# Reading the interface of a minibinder for a YbjN domain

The starting design is a 65-residue minibinder that lays its strands across those of a YbjN domain-containing protein from the Bacteroidota/Chlorobiota group. Every structure and binding outcome here is computed rather than measured.

Target sequence: MDIIKSLQKIADELGGSFTEYSNNNLIVTVPTSDGRFQGITTYILEHEGKKVLEIASRVCDADLPDINYKSLLEMNQDLTYSKIVIFDGYIQLASEVIVEHINEVILKDIVEEIGHTADTIEFKLTGKDVH

Starting binder: HPPDEEPVGRRMDYSPQRPRRGPEVDFYFFYELYEDEDGEISRELVFIIIIVTDPDGNVTIIITN

Folding the sequences together gives this model.
Amino acid sequence: MDIIKSLQKIADELGGSFTEYSNNNLIVTVPTSDGRFQGITTYILEHEGKKVLEIASRVCDADLPDINYKSLLEMNQDLTYSKIVIFDGYIQLASEVIVEHINEVILKDIVEEIGHTADTIEFKLTGKDVH
Amino acid sequence: HPPDEEPVGRRMDYSPQRPRRGPEVDFYFFYELYEDEDGEISRELVFIIIIVTDPDGNVTIIITN
Repeated sequence: MDIIKSLQKIADELGGSFTEYSNNNLIVTVPTSDGRFQGITTYILEHEGKKVLEIASRVCDADLPDINYKSLLEMNQDLTYSKIVIFDGYIQLASEVIVEHINEVILKDIVEEIGHTADTIEFKLTGKDVH
Repeated sequence: HPPDEEPVGRRMDYSPQRPRRGPEVDFYFFYELYEDEDGEISRELVFIIIIVTDPDGNVTIIITN
């Protein structure tokens, strides 16, 4: 699977955008709900001779007041490909896959799950002040 | 120490042997807002600013839509 071409195609099919920052750092935006968009970063690396794709979307600062971490852990049960984690001081949606073990259909499903879930959580935690 | 205070345990140091890799990416979505006759807000994306900061601190600004 050609990751660059596949992510570009996926972004187009979803109605988002694709930016190749470098050969191993690809940036996608996807539409979510109510005309909103979510940013998704990908990073390609080699680990033990295998190509690994890291896919993530930042939700918010993990130290925001009133975050219900139990609820976030419970939401993980509804996810198929990704996980809600705290990483580098942020809550984020993340997935890590060995590229040769997946196909473009699965990659699109991962992108959609991450984008939608990250937007939903971010909107609940920060969007209260938008309206 | 009561359990409703700062966590008394540590995060599982599950440290995958993989340090943080790649640049930091910040997204700024700029919308045009519309209000319908019932007061409902809708939005349309106008452009995106993507700010990429590599591990050396170099900043690249990308504007797209």

On the binder's second strand, V25, F27 and F29 cover a patch around target I27, T29 and F37. Y31 rests on target R36 and hydrogen-bonds to the backbone of target F37, while E24 and D26 form salt bridges with target R58. The third and fourth strands extend the footprint to target T19 and Y21.

Each round mutates the incumbent, the best design so far. Residues belong to the binder unless marked as the target's.

## Round 1: L45F and I62R

Are L45F and I62R likely to make the binder stickier?

Result: No, it is predicted to be less sticky.

Third-strand F45 touches target F37 as leucine does, and fourth-strand R62 reaches beyond target T19 to target Y21. However, I48 loses target T29 and R43 loses target G35, suggesting that the larger side chains disturb their neighbours.

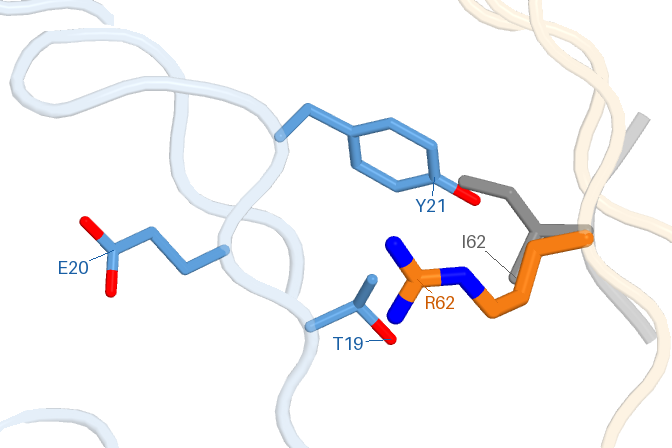
I62R beside target T19, E20 and Y21, with the old side chain gray, the new one orange and target residues blue. Only one of the repeated predictions is pictured each time, with dashes for its possible hydrogen bonds; the description keeps to bonds found in a majority of the models.

## Round 2: F27Y, I50L and T60K

How would you rate F27Y, I50L and T60K for binding?

Result: Very harmful, according to the prediction.

Y27 gains a hydrogen bond to the backbone of target I40 but leaves target T41. Third-strand L50 adds target T19, and fourth-strand K60 keeps target Y21. Burying a hydroxyl may cost more than its bond repays, though no mutation is isolated.

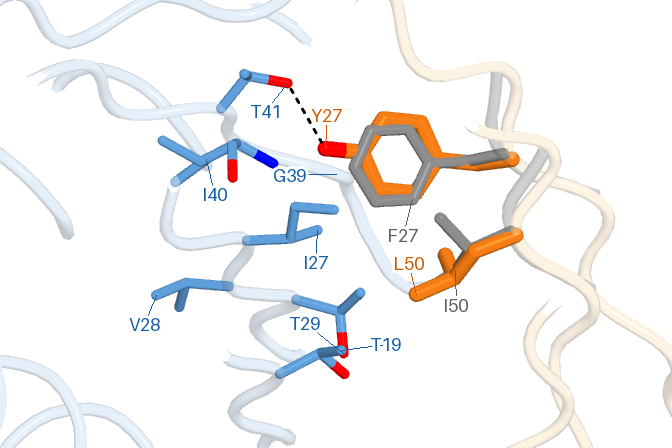
F27Y and I50L among target T19, I27, I40 and T41.

## Round 3: R43K, L45A and V52A

Which binds more tightly, the incumbent or the variant with R43K, L45A and V52A?

Result: The incumbent, by a wide predicted margin.

The original third-strand residues meet target D34 through F37 and target Y21. The variant cannot be placed reliably, so its contacts are unknown. The alanines plausibly remove too much hydrophobic surface.

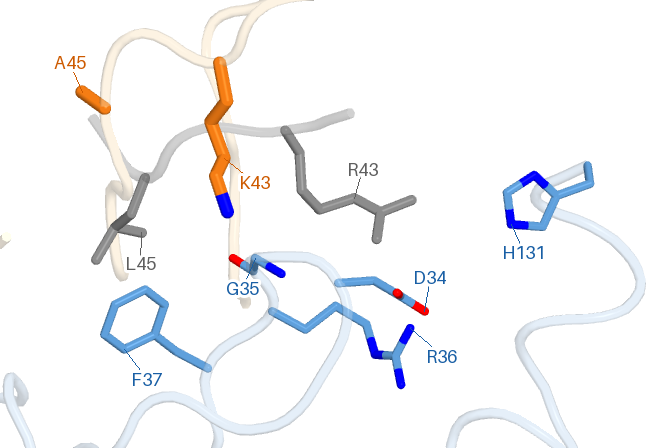
R43K and L45A, overlaid on the earlier pose, near target D34, G35, R36 and F37.

## Round 4: R20Y, P23N and Y31I

Can you order R20Y, P23N and Y31I without worrying about losing binding?

Result: No, predicted binding drops sharply.

In the loop, Y20 finds target F87, and N23 replaces proline's packing with a hydrogen bond to target N25. I31 only grazes target G35, giving up tyrosine's packing and backbone bond. The binder shifts and its salt bridges to target R58 break, so the losses may outweigh the new loop contacts.

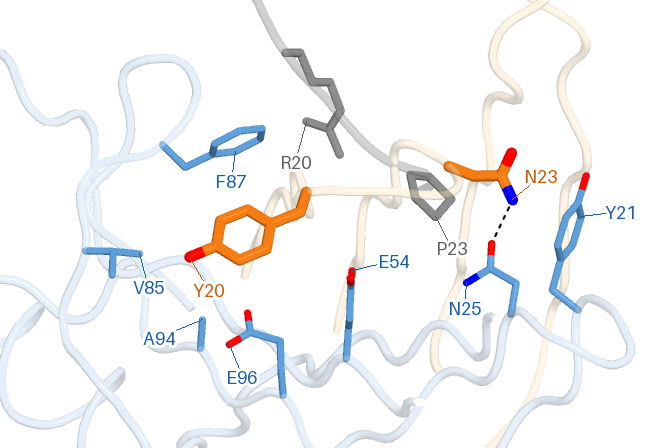
R20Y and P23N near target Y21, N25 and F87, with the old binder overlaid on the new pose.

## Round 5: E24L and I48M

Should E24L and I48M make the binder stickier?

Result: No, predicted binding is about the same, and the starting design stays.

L24 lies against target R58 in place of a salt bridge, and third-strand M48 keeps isoleucine's contact with target T29. The charge pair seems dispensable, perhaps because water competes for it.

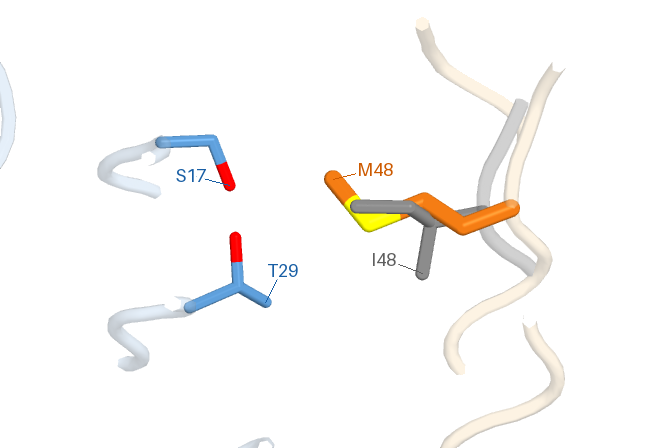
I48M beside target S17 and T29.

## Round 6: R21H, E37R and I49T

How do R21H, E37R and I49T rate as changes to binding?

Result: Beneficial, the prediction says, and all three enter the new incumbent.

Where loop residue R21 only brushes the target, H21 settles against target Y43, L45 and E54, hydrogen-bonding to the last. The binder shifts, trading its salt bridges to target R58 for contacts through P16 and Q17. Neither loop position 37 nor third-strand position 49 touches the target steadily, so the compact, polar histidine ring is the likeliest contributor, though it is not tested alone.

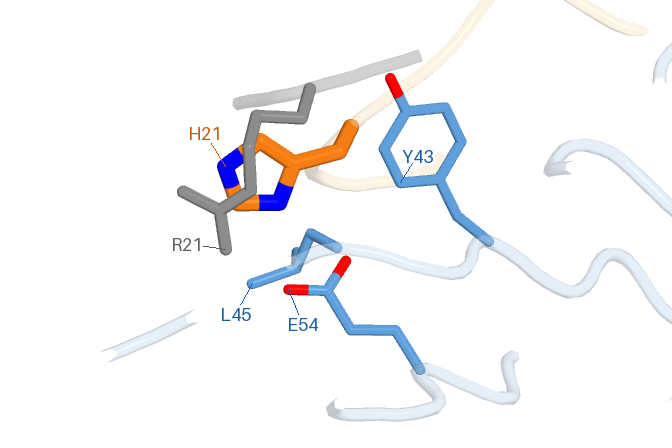
R21H with target Y43, L45 and E54.

## Round 7: Y31Q and I62T

Which holds the target more tightly, the variant with Y31Q and I62T or the incumbent?

Result: The incumbent is predicted to bind far better.

Q31 bonds to the backbone of target G35 but abandons target R36 and F37. The smaller T62 hardly reaches target T19, which isoleucine covers. Both mutations remove packing surface, a plausible cause.

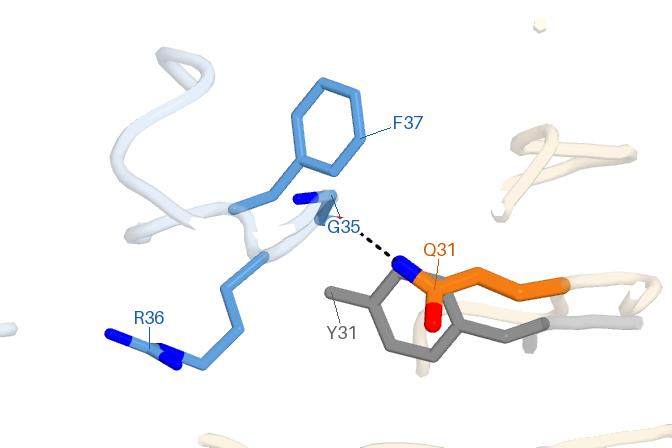
Y31Q with target G35, R36 and F37.

## Round 8: L45A and V52F

Is it safe for binding to order L45A and V52F?

Result: No, expect a large drop.

A45 still touches target F37, and F52 spreads from target Y21 onto target T19 and I27. Meanwhile P23, V25 and F29 lose contacts. The ring may prop the sheets apart, or alanine may cover its partner too thinly.

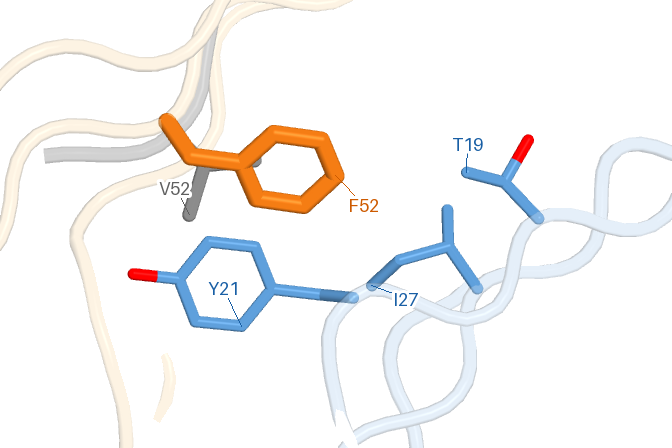
V52F with target T19, Y21 and I27.

## Round 9: P16Y, R18W and G22L

Are P16Y, R18W and G22L likely to add stickiness?

Result: No, the modelled binder is much less sticky.

First-strand Y16 loses target R58. In the loop, W18 moves to target H47, surrendering target Y90 and a backbone hydrogen bond with target Q92, while L22 meets target Y43 and L45. The pose shifts and Q17 loses contacts. The salt bridges to target R58 return but apparently cannot compensate.

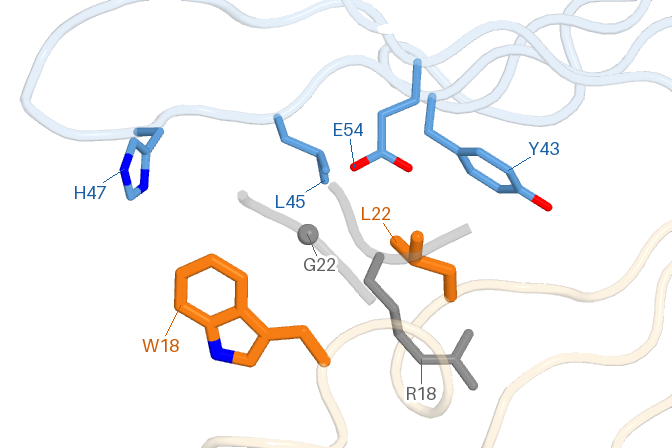
R18W and G22L near target Y43, L45 and H47, with the old binder overlaid on the new pose.

## Round 10: R20G, Y31I and L45M

What rating do R20G, Y31I and L45M deserve?

Result: Very harmful to predicted binding.

In the incumbent, R20 leans on target F87, while Y31 and L45 converge on target F37. No dependable pose emerges for the variant. Isoleucine cannot supply tyrosine's hydrogen bond and glycine may loosen the loop, but contacts cannot confirm either explanation.

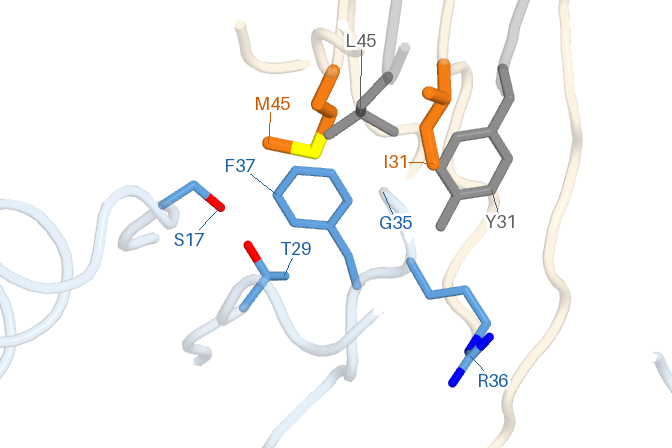
Y31I and L45M near target G35, R36 and F37.

## Round 11: R20L, P23T and Y31F

Does the incumbent or the variant with R20L, P23T and Y31F bind more tightly?

Result: The prediction strongly favors the incumbent.

L20 keeps target F87 and adds target E54, but T23 loses proline's fit against target Y21 and N25. F31 touches target F37 without a hydroxyl to bond to its backbone. A ring alone may be insufficient here, though the loop mutations could share the blame.

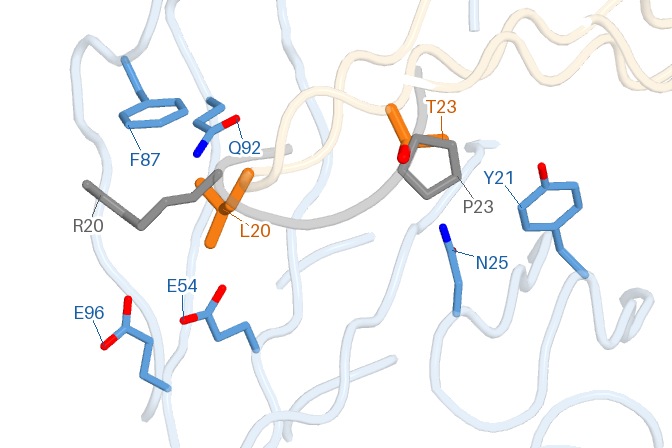
R20L and P23T with target Y21, N25, E54 and F87.

## Round 12: R43K, L45F and I50L

Can you order R43K, L45F and I50L and count on keeping binding?

Result: No, binding is expected to drop.

K43 bonds to the backbone of target D34 but leaves target R36. F45 stays on target F37, and L50 adds target T19. Although unmutated, Y31 loses its hold on target R36 and F37, suggesting that nearby changes can dislodge it.

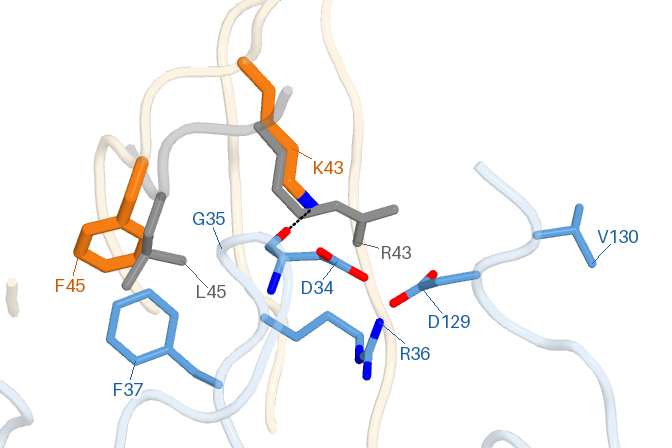
R43K and L45F near target D34, G35, R36 and F37.

## Round 13: H21R and G22E

Are H21R and G22E likely to give a stickier binder?

Result: No, the prediction is for a less sticky one.

Restoring arginine removes histidine's packing and its bond to target E54. E22 touches target Y43 but brings negative charge near target E54. The binder shifts, and P16 and Q17 lose contacts. This supports a role for H21, although repulsion may also contribute.

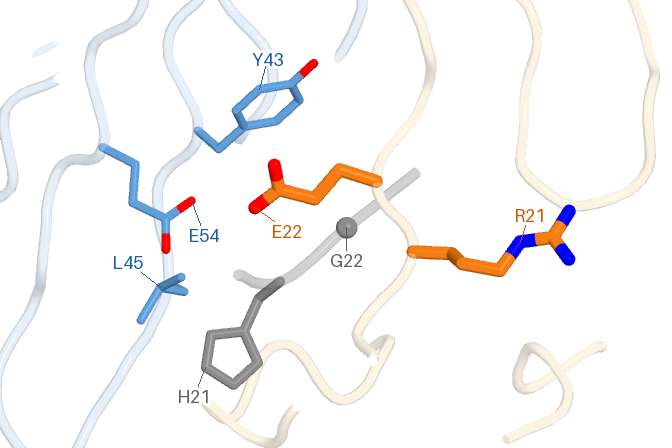
H21R and G22E near target Y43, L45 and E54, with the old binder overlaid on the new pose.

## Round 14: R20E and F27H

How would you judge the effect of R20E and F27H?

Result: Strongly harmful to computed binding.

E20 lets go of target F87, and H27 keeps target I27 and G39 but loses target T29. P16 and R18 also shed contacts. A smaller, more polar ring probably suits this largely nonpolar patch poorly, though its effect is not isolated.

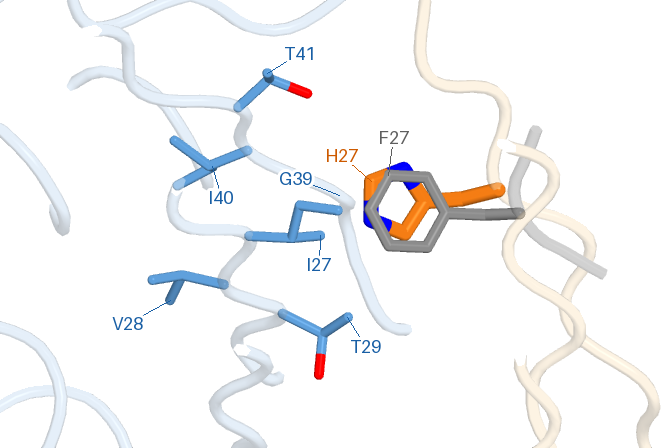
F27H with target I27, T29 and G39.

## Round 15: P16W, Q17Y and H21I

Which is the tighter binder, the variant with P16W, Q17Y and H21I or the incumbent?

Result: The incumbent, and the predicted gap is large.

W16 and Y17 reach target V59, among other residues, but both leave target R58. I21 retains only target Y43, while Y17 now bonds to target E54. The added aromatic surface apparently cannot replace the earlier fit.

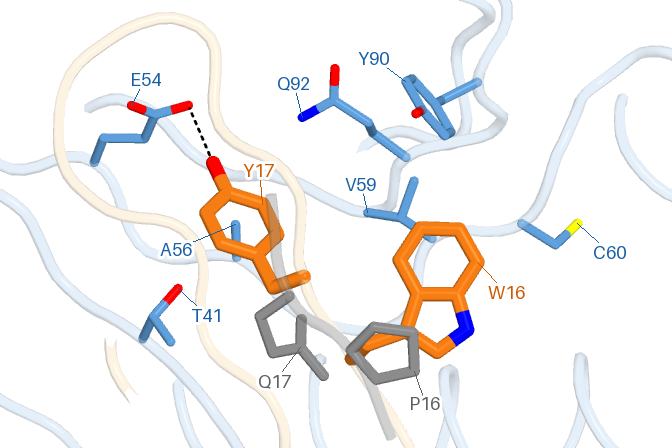
Q17Y and P16W among target T41, E54, V59 and Y90.

## Round 16: Q17V and P19T

Can you order Q17V and P19T without risking binding?

Result: Yes, binding is predicted to improve, and this variant becomes the incumbent.

First-strand V17 gives up glutamine's bond to the backbone of target R58 but keeps its packing and adds target A56. In the loop, T19 retains proline's contact with target T41, adds target E54 and I55, and hydrogen-bonds to target E54. Both new residues are beta-branched and favor an extended backbone, which may suit the adjacent target strand. Their separate shares are unknown.

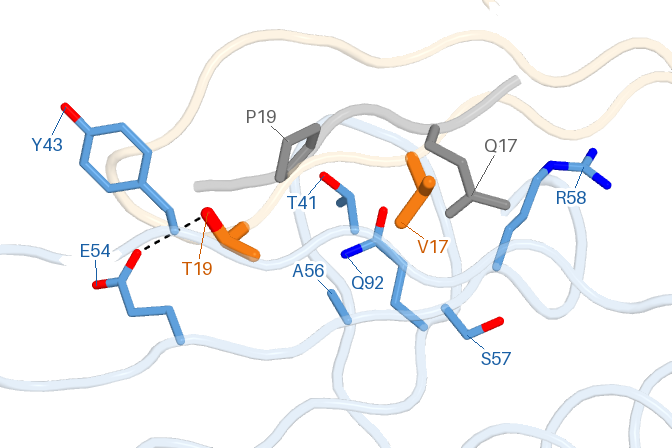
Q17V and P19T with target T41, E54, A56 and R58.

## Round 17: Y31M and T60F

Should Y31M and T60F leave the binder stickier?

Result: No, it is expected to be less sticky.

F60 meets target Y21 just as threonine does. M31 merely skims target G35, losing target R36 and F37, and F29 slips off target Q38 and G39. The missing tyrosine is again a plausible cause.

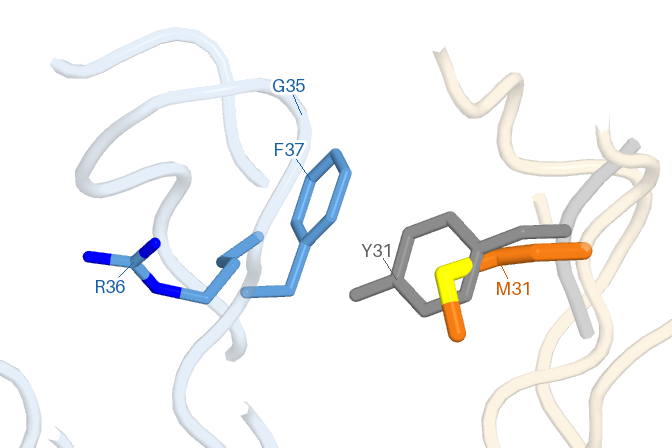
Y31M beside target G35, R36 and F37.

## The resulting design

The best design comes from round 16 and carries Q17V, P19T, R21H, E37R and I49T. Its predicted binding is far better than the starting design's, and its interface is modelled with confidence.

Final binder: HPPDEEPVGRRMDYSPVRTRHGPEVDFYFFYELYEDRDGEISRELVFITIIVTDPDGNVTIIITN

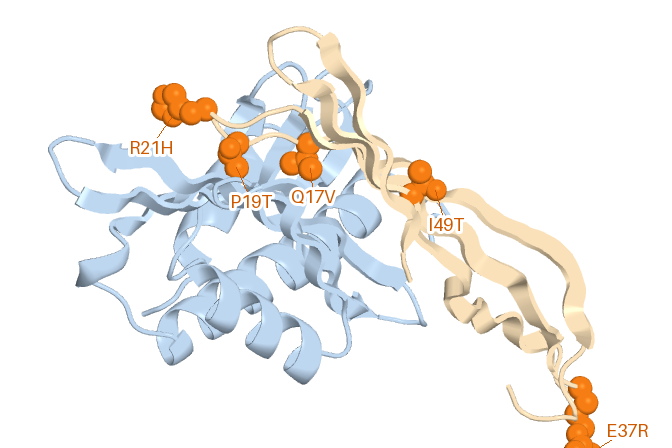
The final complex, with the target pale blue, the binder pale orange and side chains that differ from the start as orange spheres.

## What this target wants

The predictions favor compact side chains where the binder follows target E54 to R58: proline at 16, valine at 17, and threonine at 19 and histidine at 21 as hydrogen-bond partners for target E54. Between them, the backbone of R18 bonds to target Q92.

Across the sheet, they favor keeping hydrophobic V25, F27 and F29, flanked by L45, I48, I50, V52 and I62. Tyrosine at 31 offers both a ring for target R36 and a hydroxyl for the backbone of target F37, and every variant replacing it fares worse.

They disfavor bulky aromatics at 16 to 18, acidic residues at 20 or 22, more polar rings at 27, and resizing 45 or 52. Salt bridges to target R58 appear optional. Because the mutations always come in groups, each of these preferences remains an inference.